The target is a phage tail protein from Pseudomonadota, or possibly one domain of it. Its binding site is an exposed β-strand, together with nearby loops and a pair of arginines. The binder is a 91-residue miniprotein. All structures and changes in binding described here come from computation, and none has been measured at the bench.

Target sequence: MADITYSMTLKVDKDNLSNQIQISQITASMAKAGYKSVVYALTTNSTVISTANLSTVGVAFLRNLATSSASTVQIGIEAGGSFVGFATLRGGEPAITRLTSGTEYVAIGASGARLRVDITEG

Starting binder sequence: MTPEEFIEYLERLIEEGAGPEDADALEEEARREFANDPEAADAVINFIETLFRIKLPPDAPFIFERVNPDGEPLFTHRYVFDENGKLRRLN

The two are predicted to dock like this:
Amino acid sequence: MADITYSMTLKVDKDNLSNQIQISQITASMAKAGYKSVVYALTTNSTVISTANLSTVGVAFLRNLATSSASTVQIGIEAGGSFVGFATLRGGEPAITRLTSGTEYVAIGASGARLRVDITEG
Amino acid sequence: MTPEEFIEYLERLIEEGAGPEDADALEEEARREFANDPEAADAVINFIETLFRIKLPPDAPFIFERVNPDGEPLFTHRYVFDENGKLRRLN
Repeated sequence: MADITYSMTLKVDKDNLSNQIQISQITASMAKAGYKSVVYALTTNSTVISTANLSTVGVAFLRNLATSSASTVQIGIEAGGSFVGFATLRGGEPAITRLTSGTEYVAIGASGARLRVDITEG
Repeated sequence: MTPEEFIEYLERLIEEGAGPEDADALEEEARREFANDPEAADAVINFIETLFRIKLPPDAPFIFERVNPDGEPLFTHRYVFDENGKLRRLN
């Protein structure tokens, strides 16, 4: 029995473009049981995505909780005091990814933007 | 009522037997209680959606946290389930 299981589907249908990617039963392990869930109130200044109280960093589920797709959240790192973004979540959009242990992740968003981040033990 | 007080109320309901079937009604209650504070409403609803479904062994805590825009925790709650499946807050 897998410790973590999730599935992903991307279906694209626009004019004559049609495609579907479906990956079922993506599995991951946890060295021990543990789970953290945080809702962040974001600003245009960086907010650290906390991994405190986890022994190791596992799979993360992120979701921009805004109802408007125009209210974006950016996920990134700070390198040399500057934000470097690698992902954008529009309102309602989620992401699932394993985070790298030892890396300090940050998020920014428009004032009032809200980001949910759930992280398992690694 | 503060979001922290509402969460304590939810903890008592869970101890009294509330489960996943109660989540929709409690989320509606939270939306009404925090109608003028959508950040608080989102945090409380996240608590409901997660804690009413999560199960953990007794030695594995669930950490629930709300963080202000400056990055400081407004609160951090550590939960476990005992051998009988009852919710306990460690702090």

In the starting model, the binder's first strand pairs with the target strand, binder Ile63 and Glu65 making backbone hydrogen bonds along target Tyr35 to Ser37. From the binder's third helix, Asp42 and Glu49 form salt bridges with target Arg114 and Arg116, respectively. Each trial modifies the reference, the best design so far, and is compared with it.

Trial 1 makes the substitutions A60V and F64L, which are predicted to destabilize the complex. In the reference, binder Ala60 rests on target Ala33 and binder Phe64 on target Ser37. The variant cannot be placed reliably, so its contacts are unknown.

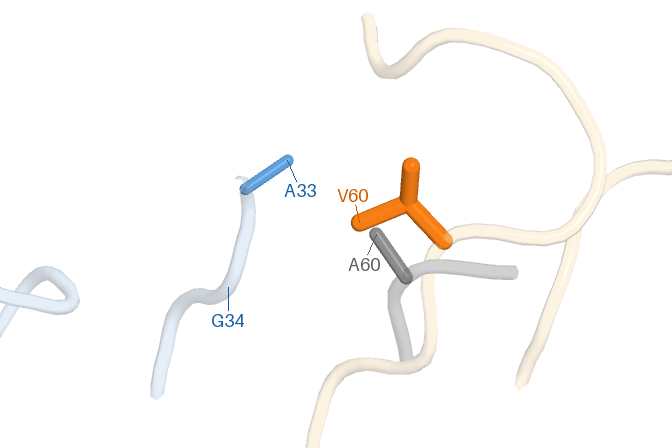
A60V laid onto the reference pose, with the old side chain gray, the new one orange, and target Ala33 and Gly34 blue. Here and below, any dashes link polar atoms that lie close in one sampled model; the text follows the consensus of the predictions, so the two can differ.

Trial 2, E39V with E49D, is also predicted to destabilize the complex. Binder Glu39 lies against target Ala41 and Arg114, while binder Glu49 pairs with target Arg116. Shorter side chains may not reach these partners, though no dependable arrangement emerges to confirm this.

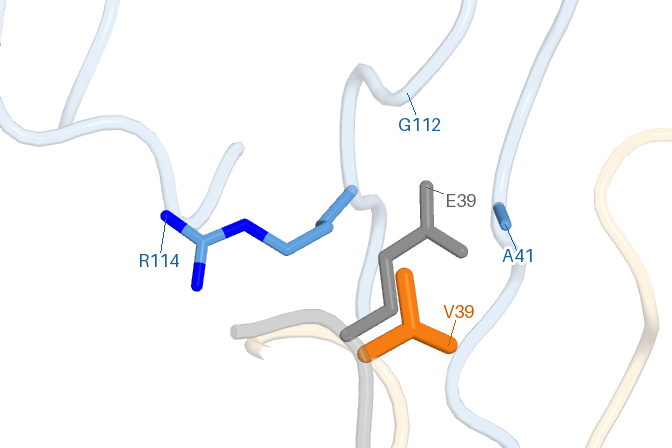
E39V beside target Ala41, Gly112 and Arg114.

A43W and N68V, in trial 3, give a complex predicted to be less stable. The original binder residues only graze target Val39 and Ala41. Tryptophan may need more room than is available, but the variant's position is uncertain.

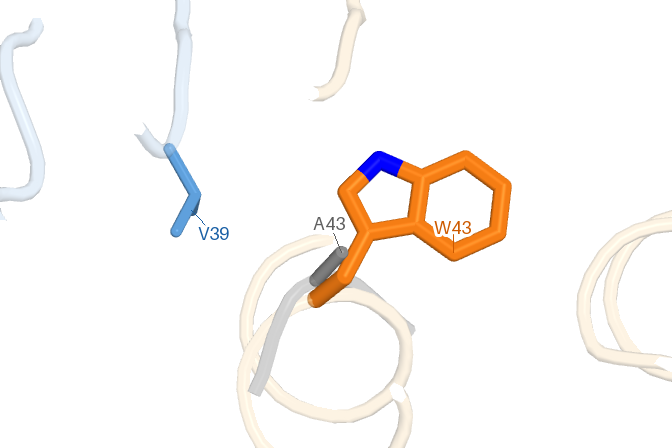
A43W beside target Val39.

Trial 4 combines E39D and E65D, and destabilization is predicted. Binder Glu65 forms a salt bridge with target Lys36 and touches target Val38. Both substitutions keep the charge yet leave the binding mode unresolved, suggesting that length or backbone preference matters at one position or both.

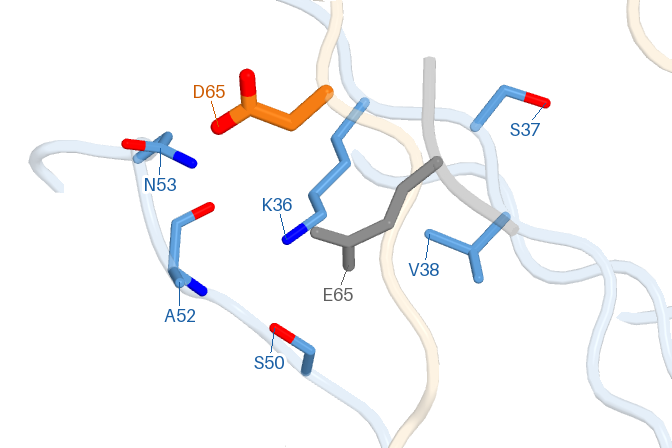
E65D laid onto the reference pose, near target Lys36, Ser37 and Val38.

In trial 5, N46H and I63Q are predicted to stabilize the complex. Binder His46 keeps the hydrogen bond to target Ser37, gives up target Arg116, and lies against target Val38 as well as Val39. A ring that can hydrogen-bond plausibly suits this partly polar, partly hydrophobic patch. Binder Gln63 preserves the strand pairing and adds a hydrogen bond to target Asn53. Elsewhere, binder Arg66 meets target Val39, though near the like charge of target Arg114, and binder Glu65 loses its salt bridge. Both substitutions enter the reference, their separate contributions unknown.

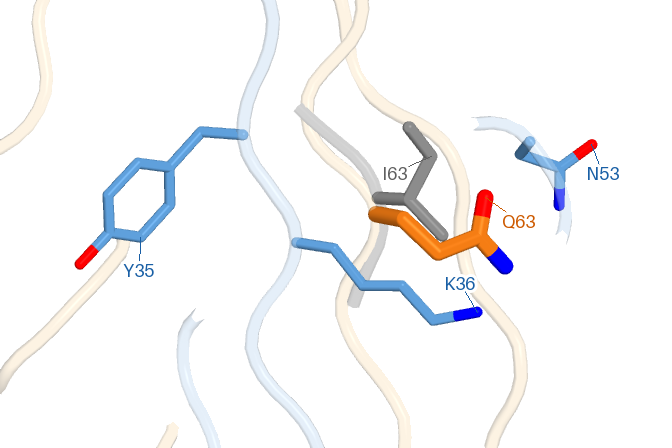
I63Q with target Tyr35, Lys36 and Asn53.

Trial 6 alters the same positions with H46L and Q63Y, and is predicted to destabilize the complex greatly. No reliable placement remains. Leucine cannot supply histidine's hydrogen bond to target Ser37, and tyrosine may crowd target Lys36 and Asn53.

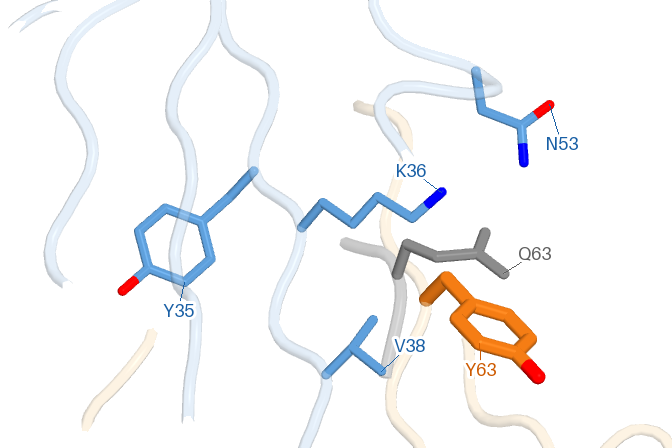
Q63Y with target Tyr35, Lys36, Val38 and Asn53.

Trial 7 pairs P61L with Q63I, and a large stabilization is predicted. Binder Pro61 only brushes target Gly34 and Tyr35, whereas Leu61 makes a backbone hydrogen bond to that tyrosine. Proline lacks an amide hydrogen and restricts the backbone, so its removal probably lets the strand pairing extend. The restored binder Ile63 trades the hydrogen bond to target Asn53 for packing and may also contribute. This variant becomes the reference.

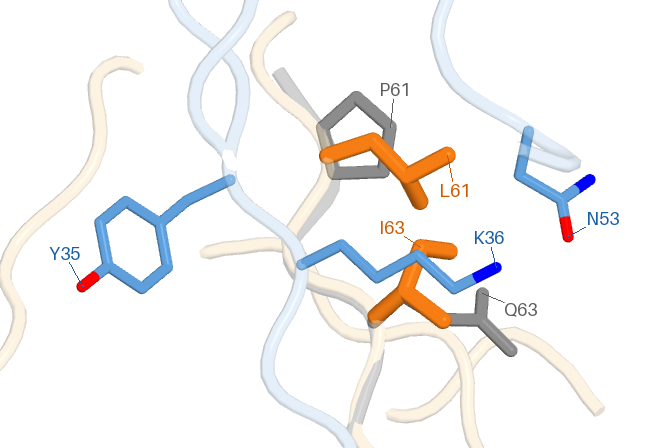
Q63I and P61L with target Tyr35, Lys36 and Asn53.

E49I and N68G, in trial 8, are predicted to stabilize the complex further. Before and after, these binder positions scarcely reach target Arg116 and Ala41, and binder Pro69 loosens its contact with that alanine. The contacts do not explain the gain. Both substitutions are carried forward.

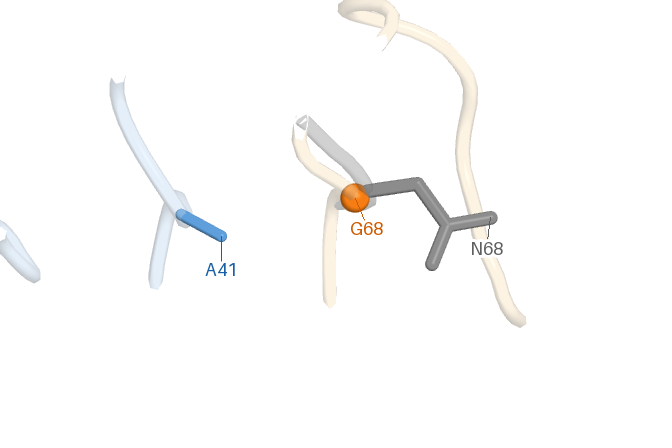
N68G beside target Ala41.

For trial 9, E39H with F64H, the prediction is strong destabilization. Binder Glu39 now has no steady partner, and binder Phe64 only skims target Ser37. The variant has no dependable pose, which these sparse contacts do not explain.

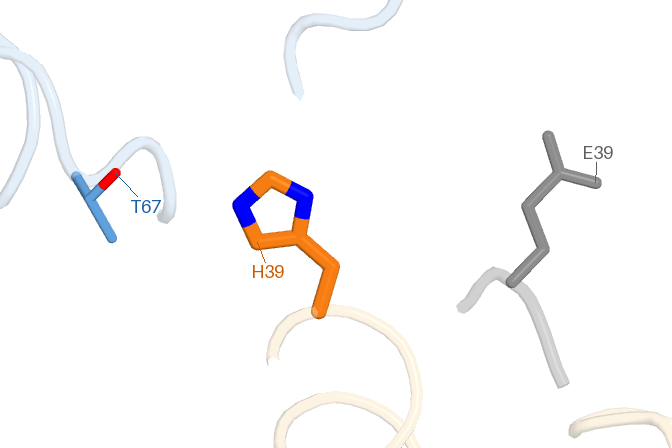
E39H laid onto the reference pose, near target Thr67.

Trial 10 introduces I49P and L61H, predicted to destabilize the complex severely. Binder His61 loses the backbone bond to target Tyr35, and binder Pro49 has no steady contact. Binder His46 slips from target Val38 toward target Arg116, while binder Arg66 leaves target Val39. Proline may distort the helix as the strand pairing frays.

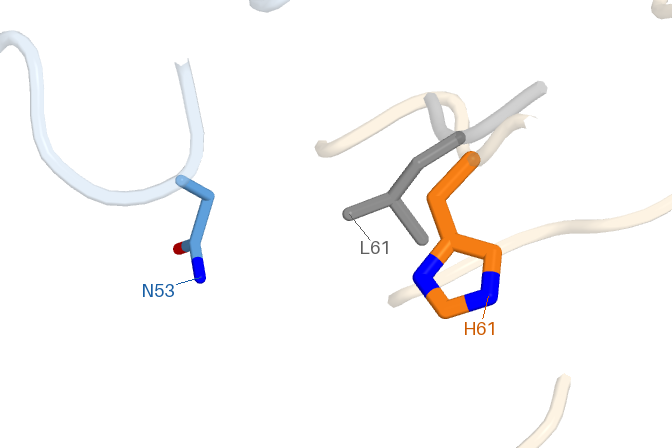
L61H beside target Asn53.

With T50D and E65S, trial 11 yields a complex predicted to be far less stable. Binder Thr50 lightly touches target Ser37 and Arg116, while binder Glu65 bonds to the backbone of target Ser37 and Val39 and covers Val38. Serine may be too small to provide that cover, although the new geometry is uncertain.

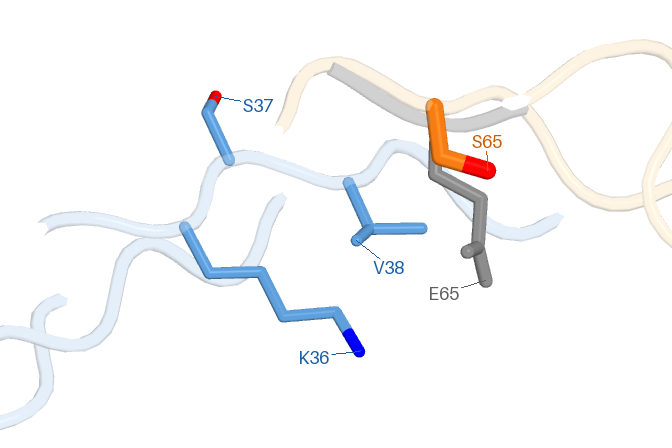
E65S with target Lys36, Ser37 and Val38.

Trial 12, H46R with I63F, is predicted to destabilize the complex sharply, leaving no credible placement. Arginine may fit poorly where binder His46 meets target Ser37 to Val39. Phenylalanine, like tyrosine earlier, may be too bulky beside target Lys36 and Asn53.

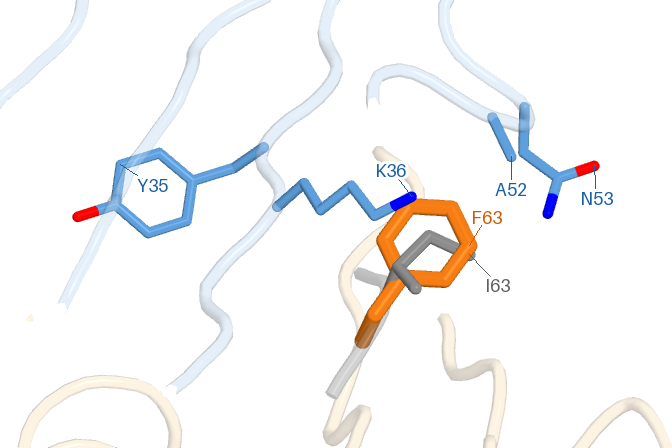
I63F with target Tyr35, Lys36, Ala52 and Asn53.

In trial 13, P57E and G71A bring a large predicted destabilization. Binder Pro57 rests on target Ala33, and binder Gly71 just reaches target Thr47. Proline and glycine often set the shape of loops, so altered backbone geometry could explain why the variant finds no clear position.

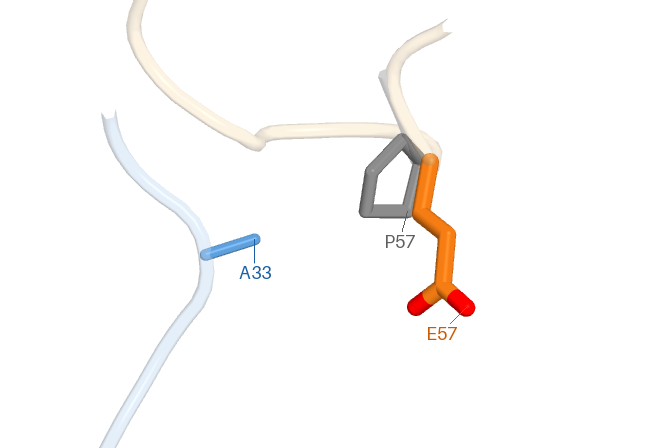
P57E beside target Ala33.

A60F and V67T, in trial 14, are predicted to destabilize the complex greatly, and its arrangement is unresolved. Phenylalanine may overfill the space beside target Ala33. Binder Val67 pairs with the backbone of target Val39 and Ala41 and leans on Tyr40, where threonine offers a similar shape but a possibly unwelcome hydroxyl.

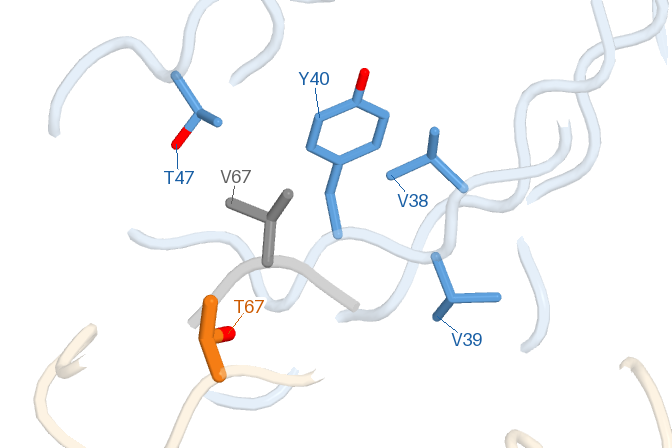
V67T laid onto the reference pose, near target Val38, Val39 and Tyr40.

Trial 15 makes E65F and G68Y, with strong destabilization predicted. Aromatic rings replace a flexible side chain over target Val38 and a glycine near target Ala41. Crowding is plausible, but the model is too uncertain to show it.

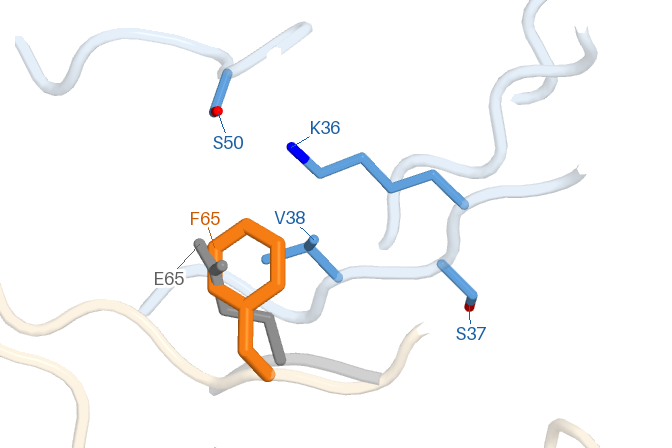
E65F with target Lys36, Ser37, Val38 and Ser50.

In trial 16, L61V and V67L are predicted to make the complex much less stable. These binder positions hold the two ends of the strand pairing, at target Tyr35 and at target Val39 and Ala41. The variant cannot be placed with confidence, suggesting that shape matters beyond hydrophobicity at one end or both.

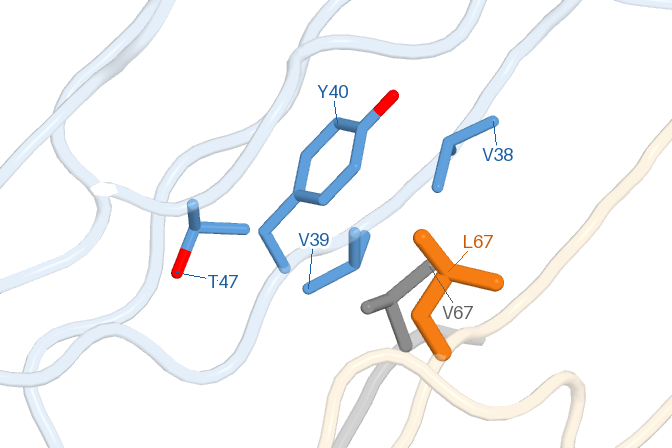
V67L with target Val38, Val39, Tyr40 and Thr47.

Trial 17 combines I49E and R66K and is predicted to destabilize the complex. Binder Glu49 regains its salt bridge with target Arg116, binder Lys66 keeps the contact with target Val39, and binder His46 adds packing against target Ser37. These contacts do not explain the loss, and they show that an added salt bridge need not mean a better design.

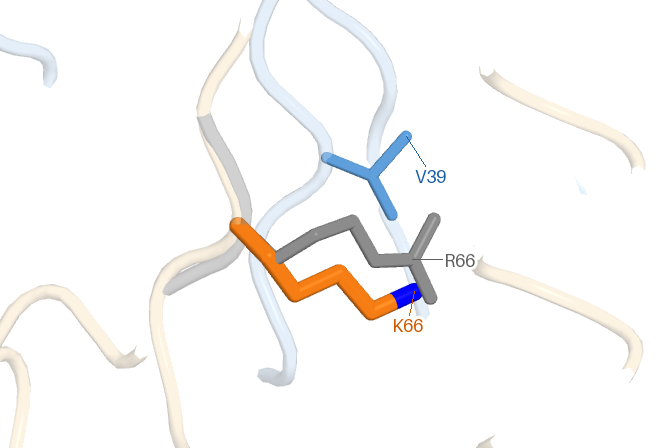
R66K beside target Val39.

G68M and P69L, in trial 18, are predicted to destabilize the complex strongly. Binder Met68 still only grazes target Ala41, while binder Leu69 now rests against it. Losing the glycine–proline loop geometry may cost more than the added contact returns.

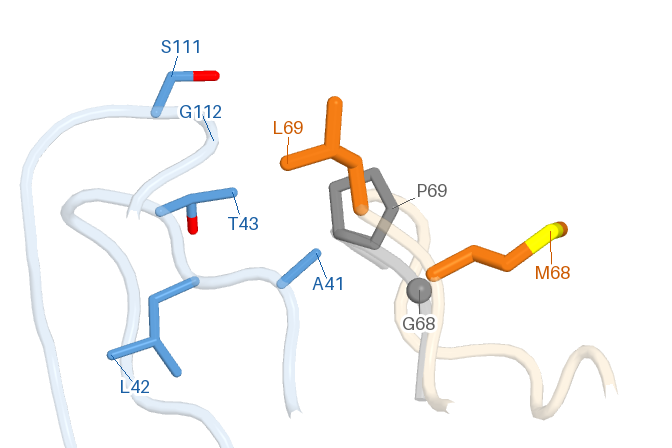
P69L and G68M with target Ala41, Leu42 and Thr43.

The best design is that of trial 8, which carries N46H, E49I, P61L and N68G. Its interface is modelled with confidence, and its complex is predicted to be far more stable than the starting one.

Final binder sequence: MTPEEFIEYLERLIEEGAGPEDADALEEEARREFANDPEAADAVIHFIITLFRIKLPPDALFIFERVGPDGEPLFTHRYVFDENGKLRRLN

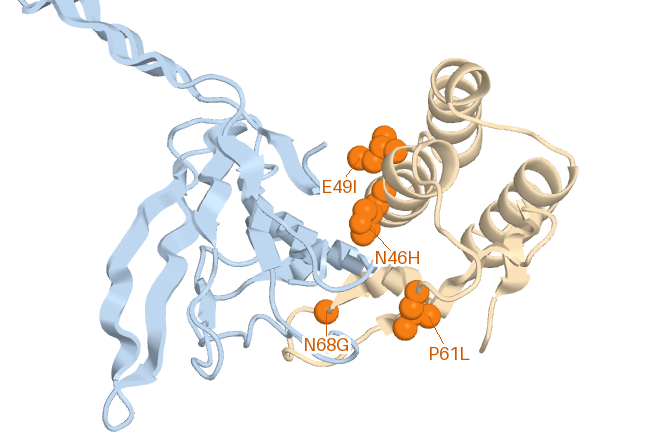
The final complex, with the target pale blue, the binder pale orange, and side chains that differ from the start as orange spheres.

Against this target, the predictions favor a binder strand that pairs along target Tyr35 to Ala41 through the backbone of binder positions 61, 63, 65 and 67. The preferred side chains are leucine rather than proline at 61, isoleucine at 63 against target Lys36 and Asn53, glutamate at 65 across target Val38, and valine at 67 against target Tyr40. Between them, binder Phe62 and Arg66 cover target Tyr35 and Val39. From the helix, binder His46 combines a hydrogen bond with packing, and binder Asp42 pairs with target Arg114. The compact binder residues Pro57 and Ala60 sit against target Ala33, while binder Ile49 and Gly68 are favored together despite little contact.

Because the substitutions come in pairs, individual warnings remain inferences. The predictions disfavor binders with aromatic rings at 63 or 65, shorter side chains at 65, larger ones at 60, proline within the helix, or replacements for the prolines and glycines in the loops flanking the strand.